Side-chain edits to a minibinder against a cyanobacterial DUF4332 protein

Target, a DUF4332 domain-containing protein from Cyanobacteriota (possibly one domain of it): MLVLPSHFSAEQSQLNQAGLNDWPSLAAQSDLALRRLARCGASEQRLIKLRGQARLISELGLEPEQAALLLYAGIASAAGLAEASPQQLLRQLGRLQRSLTGSAVATPDSTQVRAWIAAARRATGRPPN

Starting binder, 63 residues: SGRPPTPADLARGLQIAEKIYEVVGPSKISKRQLRAALRHNFRHPEGDAEALTDLVVAELDAR

Modelled complex:
Amino acid sequence: MLVLPSHFSAEQSQLNQAGLNDWPSLAAQSDLALRRLARCGASEQRLIKLRGQARLISELGLEPEQAALLLYAGIASAAGLAEASPQQLLRQLGRLQRSLTGSAVATPDSTQVRAWIAAARRATGRPPN
Amino acid sequence: SGRPPTPADLARGLQIAEKIYEVVGPSKISKRQLRAALRHNFRHPEGDAEALTDLVVAELDAR
């Protein structure tokens, strides 16, 4: 079941009313569908972000928080992730999460980042390695 | 010690907390870890980081 952080409560409400109860269902929504859901406090900009998160989750098997981190790093698609340098992305994600949390929370490790890129390359038909 | 938080400080602080919850998850970060992360973000400029952290956490708890 799709459960969003509480600051997306208006978006959660509109998704629930539309029967969009999982990440693949949200990932499949057109721009027009999202615009129609942007009512009663729900933001079109936030819904577009959430759809990007949903696409990363459903296409790559990421956890919601991993997909959110990638979005903040400017990666919104499997194609974008497949093009990333593992070392550069690892450093970028580390800087981003350390900027948000200092040393309070561990950053993604090299094994995770390489696995994400490999999955993206498979999903987009790019060769491994 | 520093100037008291303004409403704009609180709004910015809440946006930072939202971003933290999105990339870590509220069930995967303790209240102590959240406070440390917020203090990290609020240590500059010359505002009262503890006061702003307290206001942000109080607002999140009220929601």

The target site combines helical residues, including Lys49, Glu65, Tyr72, Leu100 and Thr101, with loop residues around His7 and Val105. The binder faces it with its first two helices and the loop between them. All structures and outcomes are computed, with each edit's effect judged from a predicted interface rather than measured. Each candidate is built on and compared with the working design, the best so far. Residues are the binder's unless marked as the target's.

The first candidate has alanine in place of Ile29, which rests against target Val105, and methionine in place of Gln33, which hydrogen-bonds to the backbone of target Ala104. Its predicted bond with the target is far weaker than the starting design's. No reliable pose emerges, possibly because both holds on this target loop are weakened.

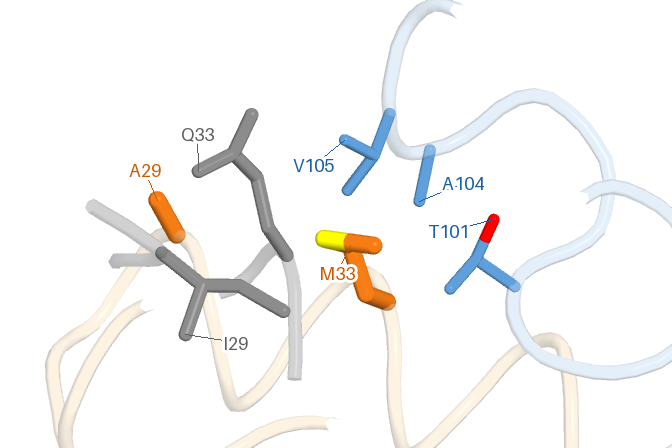
Methionine for Gln33 and alanine for Ile29 near target Ala104 and Val105, with old side chains gray, new ones orange and target residues blue. Throughout, dashed lines are the polar contacts of just the one model drawn; the text counts only contacts that most of the models share.

The next candidate puts glutamate in place of Lys19, phenylalanine in place of Ile20 and valine in place of Glu22. Lys19 touches target Tyr72 and Leu100, and Ile20 target Leu100 and Thr101. Glu22 lies against target Phe8, hydrogen-bonds to target His7 and Tyr72, and forms a salt bridge with target Lys49. The variant is predicted to bind far worse. Its placement is uncertain, and valine's inability to make those polar bonds is one plausible cause.

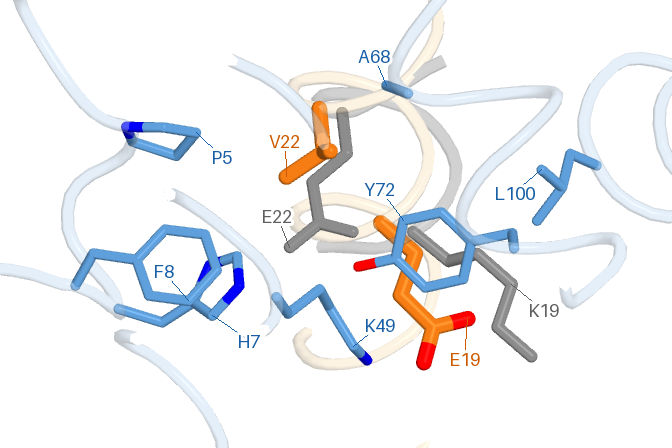
Valine for Glu22 and glutamate for Lys19, with target His7, Lys49, Tyr72 and Leu100.

Isoleucine is tried in place of both Val23, which sits against target Ala68, Leu69 and Tyr72, and Gln33. The pair is a large predicted loss for binding. The model cannot place the binder with confidence; crowding at position 23 or loss of the glutamine's hydrogen bond could be responsible.

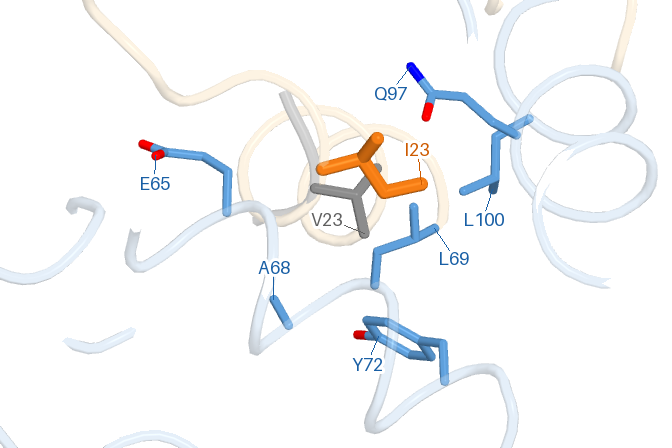
Isoleucine for Val23, superposed on the earlier pose, with target Ala68, Leu69 and Tyr72.

Another candidate has methionine in place of Val24, which touches target Val105, and phenylalanine in place of Ala37, which touches target Thr101. Predicted binding is severely impaired. No dependable pose results, suggesting too little room for one or both larger side chains.

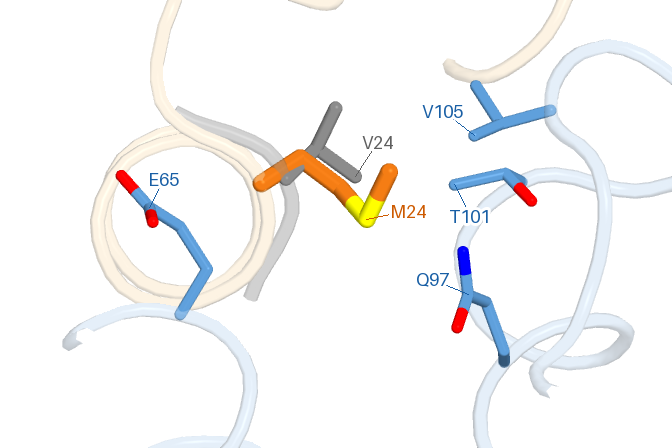
Methionine for Val24, superposed on the earlier pose, with target Thr101 and Val105.

Methionine in place of Lys19, beside target Tyr72 and Leu100, comes with asparagine in place of Ala37, beside target Thr101. The modelled bond is stronger, and this becomes the working design. Both new residues keep those partners, and Asn41 gains a hydrogen bond to the backbone of target Ser99, although Ile20, Lys28 and Ile29 lose contacts. Methionine may suit the nonpolar patch better than a charged lysine, but the edits are not tested separately.

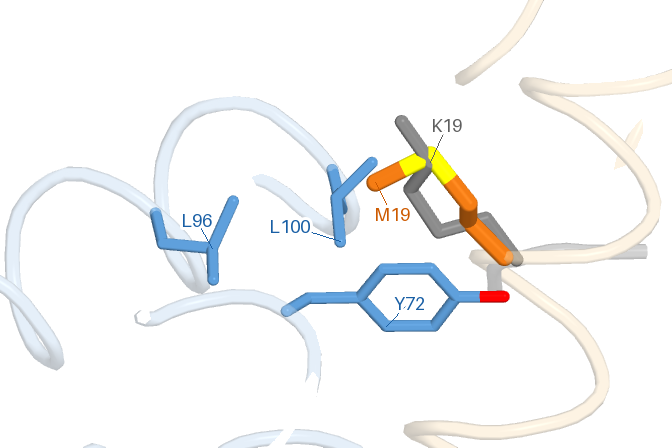
Methionine for Lys19, with target Tyr72, Leu96 and Leu100.

Arginine then goes in place of both Glu22, the partner of target Lys49, and Gly25, which grazes target Glu65. The variant is expected to bind much worse. The pose is unresolved, plausibly because a positive charge at position 22 would repel target Lys49.

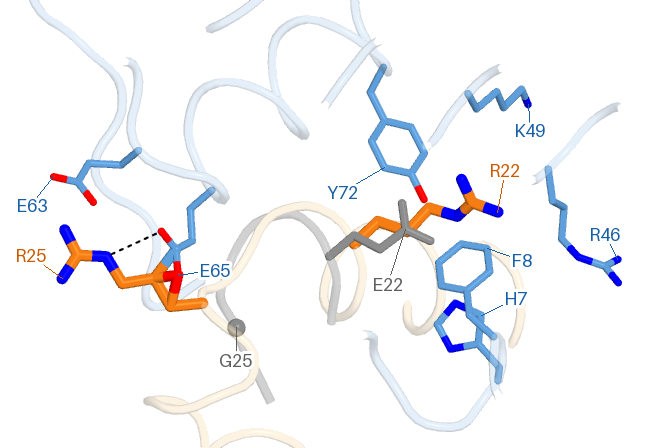
Arginine for Glu22 and Gly25, with target Arg46, Lys49 and Glu65.

The following candidate has phenylalanine in place of Met19, which contacts target Tyr72 and Leu100, and arginine in place of Asn37, which contacts target Thr101. The combination is a predicted loss. Phe19 keeps both partners, but Arg37 only brushes target Thr101 and Val105, and Val23 leaves target Leu100. The added bulk may loosen the fit.

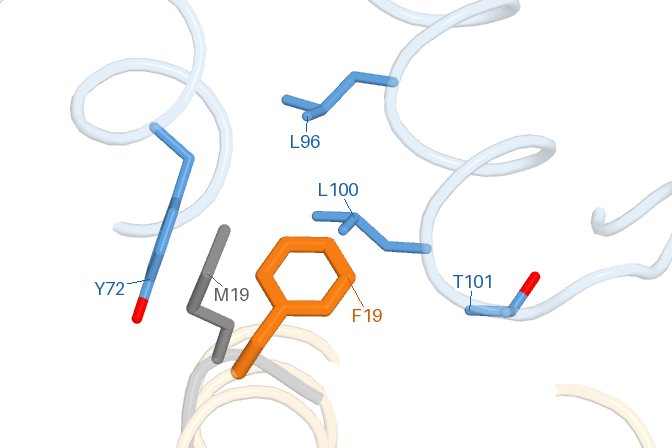
Phenylalanine for Met19, with target Tyr72 and Leu100.

Glutamate in place of Ile20, leucine in place of Glu22 and lysine in place of Val23 alter the polar anchor and residues that now touch target Leu69 and Leu100. Computed binding is badly impaired. No credible pose forms, probably because charges meet nonpolar surface while the anchor loses its charge.

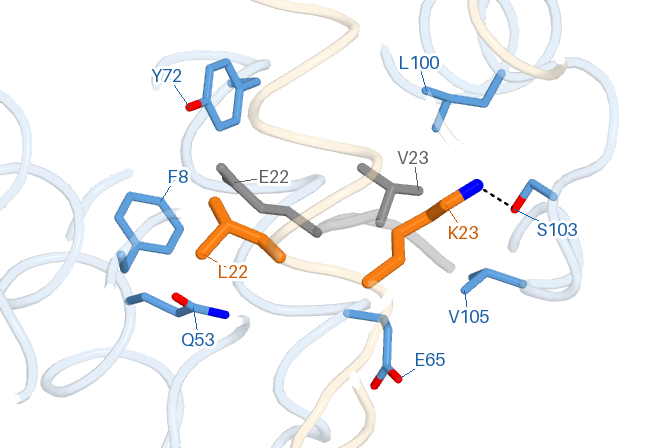
Leucine for Glu22 and lysine for Val23, with target Phe8, Tyr72 and Leu100.

Leucine in place of Met19, aspartate in place of Glu22 and glutamine in place of Asn37 change the residues facing target Leu100, Lys49 and Thr101, respectively. The predicted bond is far weaker. The binder has no well-defined placement; aspartate keeps the charge but may be too short to reach the glutamate's partners.

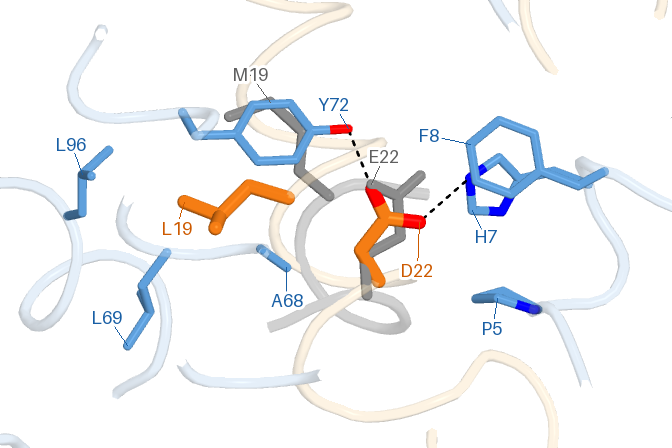
Aspartate for Glu22 and leucine for Met19, with target His7, Phe8 and Tyr72.

A further candidate has glutamine in place of Glu22, bridged to target Lys49, and aspartate in place of Asn37, against target Thr101. It is predicted to bind far worse. The pose is again uncertain. Glutamine keeps the length but cannot form a salt bridge, and aspartate may be unwelcome near the target's backbone carbonyls.

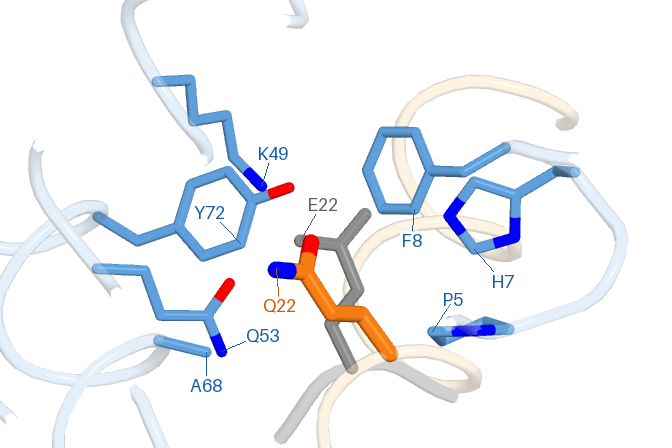
Glutamine for Glu22, superposed on the earlier pose, with target His7, Lys49 and Tyr72.

Arginine in place of Glu18, which starts out touching target His7 and paired with target Arg46, joins alanine in place of Met19 and lysine in place of Glu22. The set is a heavy loss for predicted binding. No trustworthy pose appears, consistent with positive charges facing a positive patch and less packing on target Leu100.

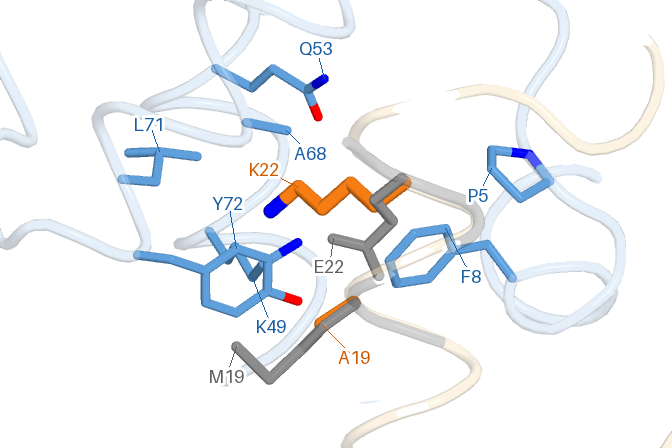
Lysine for Glu22 and alanine for Met19, superposed on the earlier pose, with target Lys49 and Tyr72.

The next candidate has lysine in place of Pro7, which has no consistent target contact, and glutamate in place of Pro26, which rests on target Pro5. Predicted binding is improved, and both edits enter the working design. Glu26 hydrogen-bonds to the side chain and backbone of target Ser6, while Lys7 makes no lasting contact. Those bonds are the likelier cause, though an indirect effect of Lys7 remains possible.

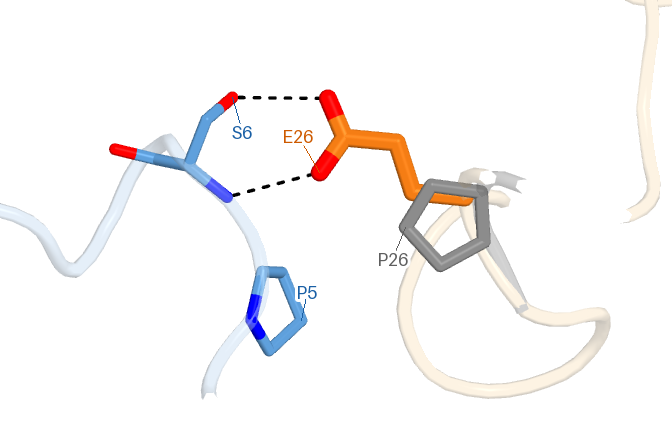
Glutamate for Pro26, with target Pro5 and Ser6.

Tyrosine in place of Met19 and tryptophan in place of Ile20 enlarge two residues that touch target Leu100. The modelled bond is weaker. Tyr19 additionally reaches target Leu96 and Thr101, Trp20 shifts to target Thr101, and Asn37 bonds to the backbone of target Leu100. However, Arg63 approaches target Arg46, and repulsion or strain may outweigh the extra contact.

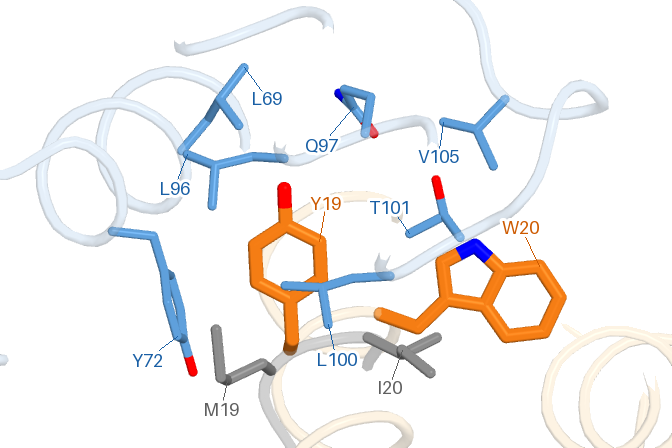
Tyrosine for Met19 and tryptophan for Ile20, with target Tyr72, Leu96, Leu100 and Thr101.

Valine in place of Met19, against target Tyr72 and Leu100, accompanies alanine in place of Asn37, against target Thr101, and phenylalanine in place of Pro45, which has no regular target contact. The variant is predicted to bind better and becomes the working design. Val19 and Ala37 keep their partners, and Phe45 stays off the interface. Lys28 gains packing and a salt bridge with target Glu65, Ile20 moves from target Leu100 to Thr101, and Asn41 loses its bond to target Ser99. Compact side chains may seat the helices better, but no single edit can be credited.

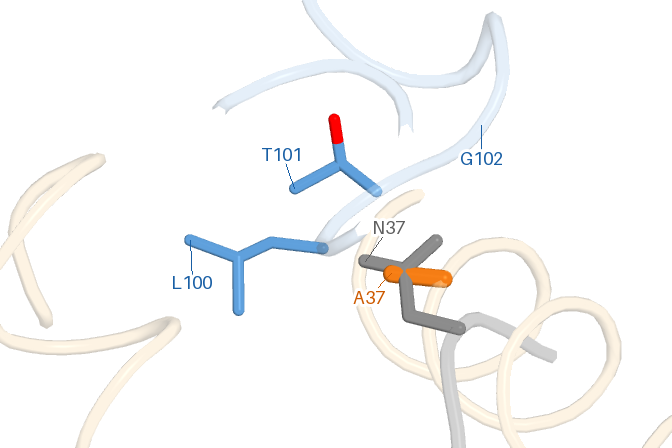
Alanine for Asn37, with target Leu100, Thr101 and Gly102.

Proline in place of Glu22 and glycine in place of Lys28 replace the partners of target Lys49 and Glu65. The pair is a large computed loss. No convincing pose remains; neither residue can form a salt bridge, and proline may also distort the helix.

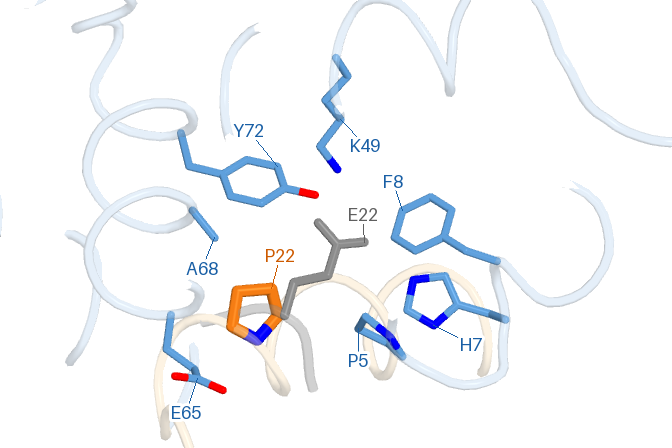
Proline for Glu22, superposed on the earlier pose, with target His7, Lys49 and Tyr72.

Another candidate has alanine in place of Val19, glutamine in place of Glu26 and isoleucine in place of Ala37, whose partners include target Leu100, Ser6 and Thr101, respectively. Predicted binding is greatly impaired. The binder shifts: Ala19 meets target Leu71 and Tyr72, Gln26 bonds to target Ser6 and His7, and Ile37 meets target Leu96, Ser99 and Leu100. His40 loses its bond to the backbone of target Arg98, and Arg63 nears target Arg46. Moving bulk from position 19 to 37 may tilt the binder.

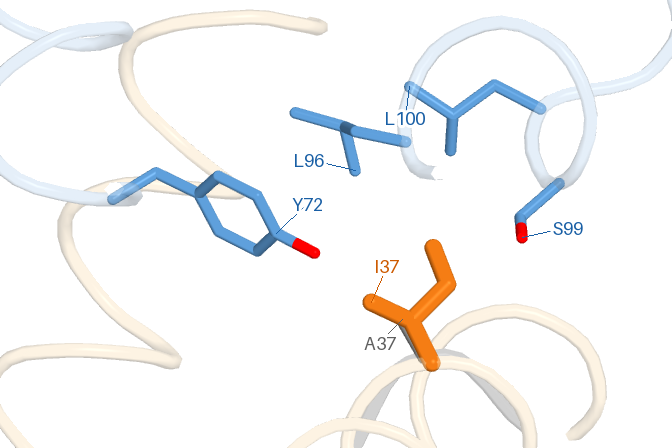
Isoleucine for Ala37, with the old binder superposed on the new pose, and target Leu96, Ser99 and Leu100.

Lysine in place of Val24, on target Val105, is paired with asparagine in place of Gly25, at the edge of target Glu65. The predicted bond is much weaker. Lys24 touches target Thr101 and Val105, Asn25 still only skims target Glu65, and Lys28 loses its packing there. These small changes explain little, though a charge on nonpolar surface or a less flexible turn could be costly.

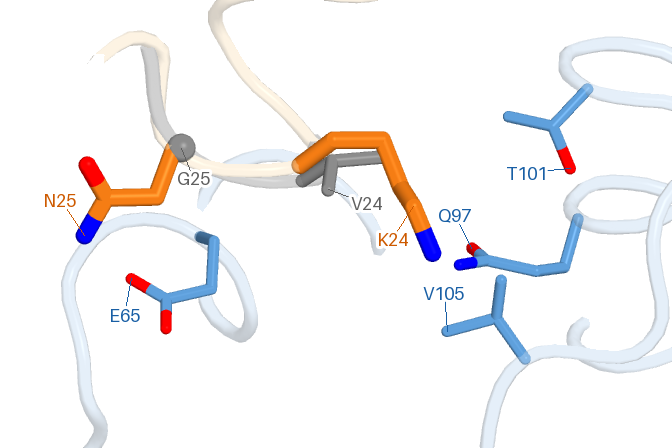
Lysine for Val24 and asparagine for Gly25, with target Glu65, Thr101 and Val105.

Methionine in place of Glu22 and histidine in place of Lys28 alter the residues bridged to target Lys49 and Glu65. The variant is expected to bind far worse. Met22 lies against target Lys49, Gln53, Ala68 and Tyr72, while His28 hardly reaches target Glu65. Packing apparently cannot replace the lost hydrogen bonds and salt bridges.

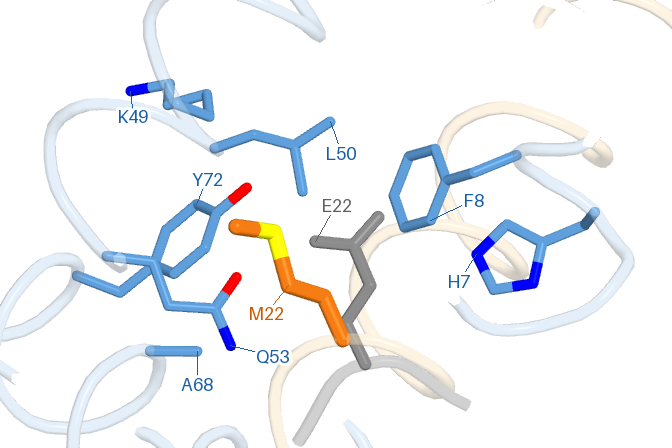
Methionine for Glu22, with target Lys49, Gln53, Ala68 and Tyr72.

Leucine in place of Glu18, now touching only target His7, comes with arginine in place of Lys28, paired with target Glu65. The combination is a predicted loss. Leu18 keeps its contact, but Arg28 switches to target Glu63 and Glu26 loses its bonds to target Ser6. The longer side chain may pull the loop out of position.

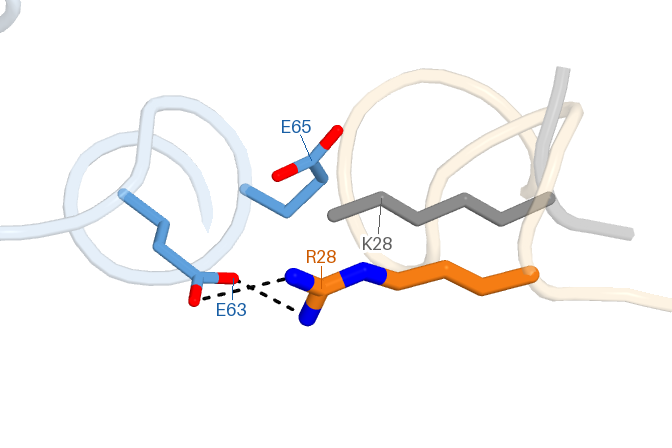
Arginine for Lys28, with target Glu63 and Glu65.

The best design carries Lys7, Val19, Glu26 and Phe45, with position 37 back at alanine. It is predicted to bind far better than the starting design, through a confidently modelled interface.

Final binder: SGRPPTKADLARGLQIAEVIYEVVGESKISKRQLRAALRHNFRHFEGDAEALTDLVVAELDAR

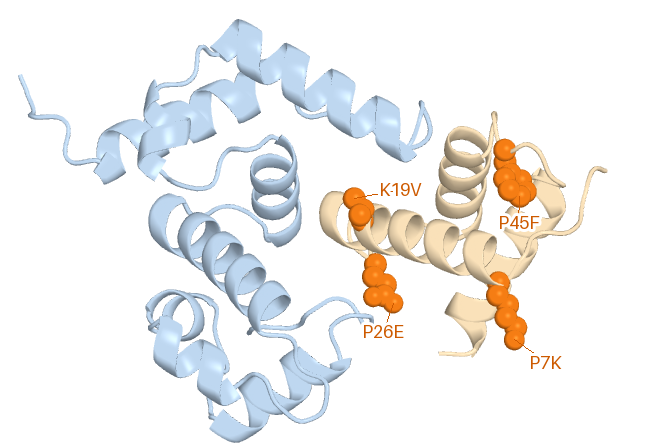
The final complex, with the target pale blue, the binder pale orange and side chains that differ from the start as orange spheres.

The predictions favor glutamate at position 22, bonded to target His7, Lys49 and Tyr72. Every candidate replacing it fares far worse, although each also carries other edits. Around it they favor aliphatic side chains of modest size, Val19, Ile20, Val23 and Val24, covering target Leu69, Tyr72, Leu100, Thr101 and Val105, with a small residue at position 37. Polar groups secure the edges: Glu26 at target Ser6, Lys28 at target Glu65, and Gln33, His40 and Asn41 along the target backbone. The predicted losses argue against aromatic bulk at positions 19, 20 and 37, charges at 20, 23 and 24, and positive groups near target Arg46 and Lys49.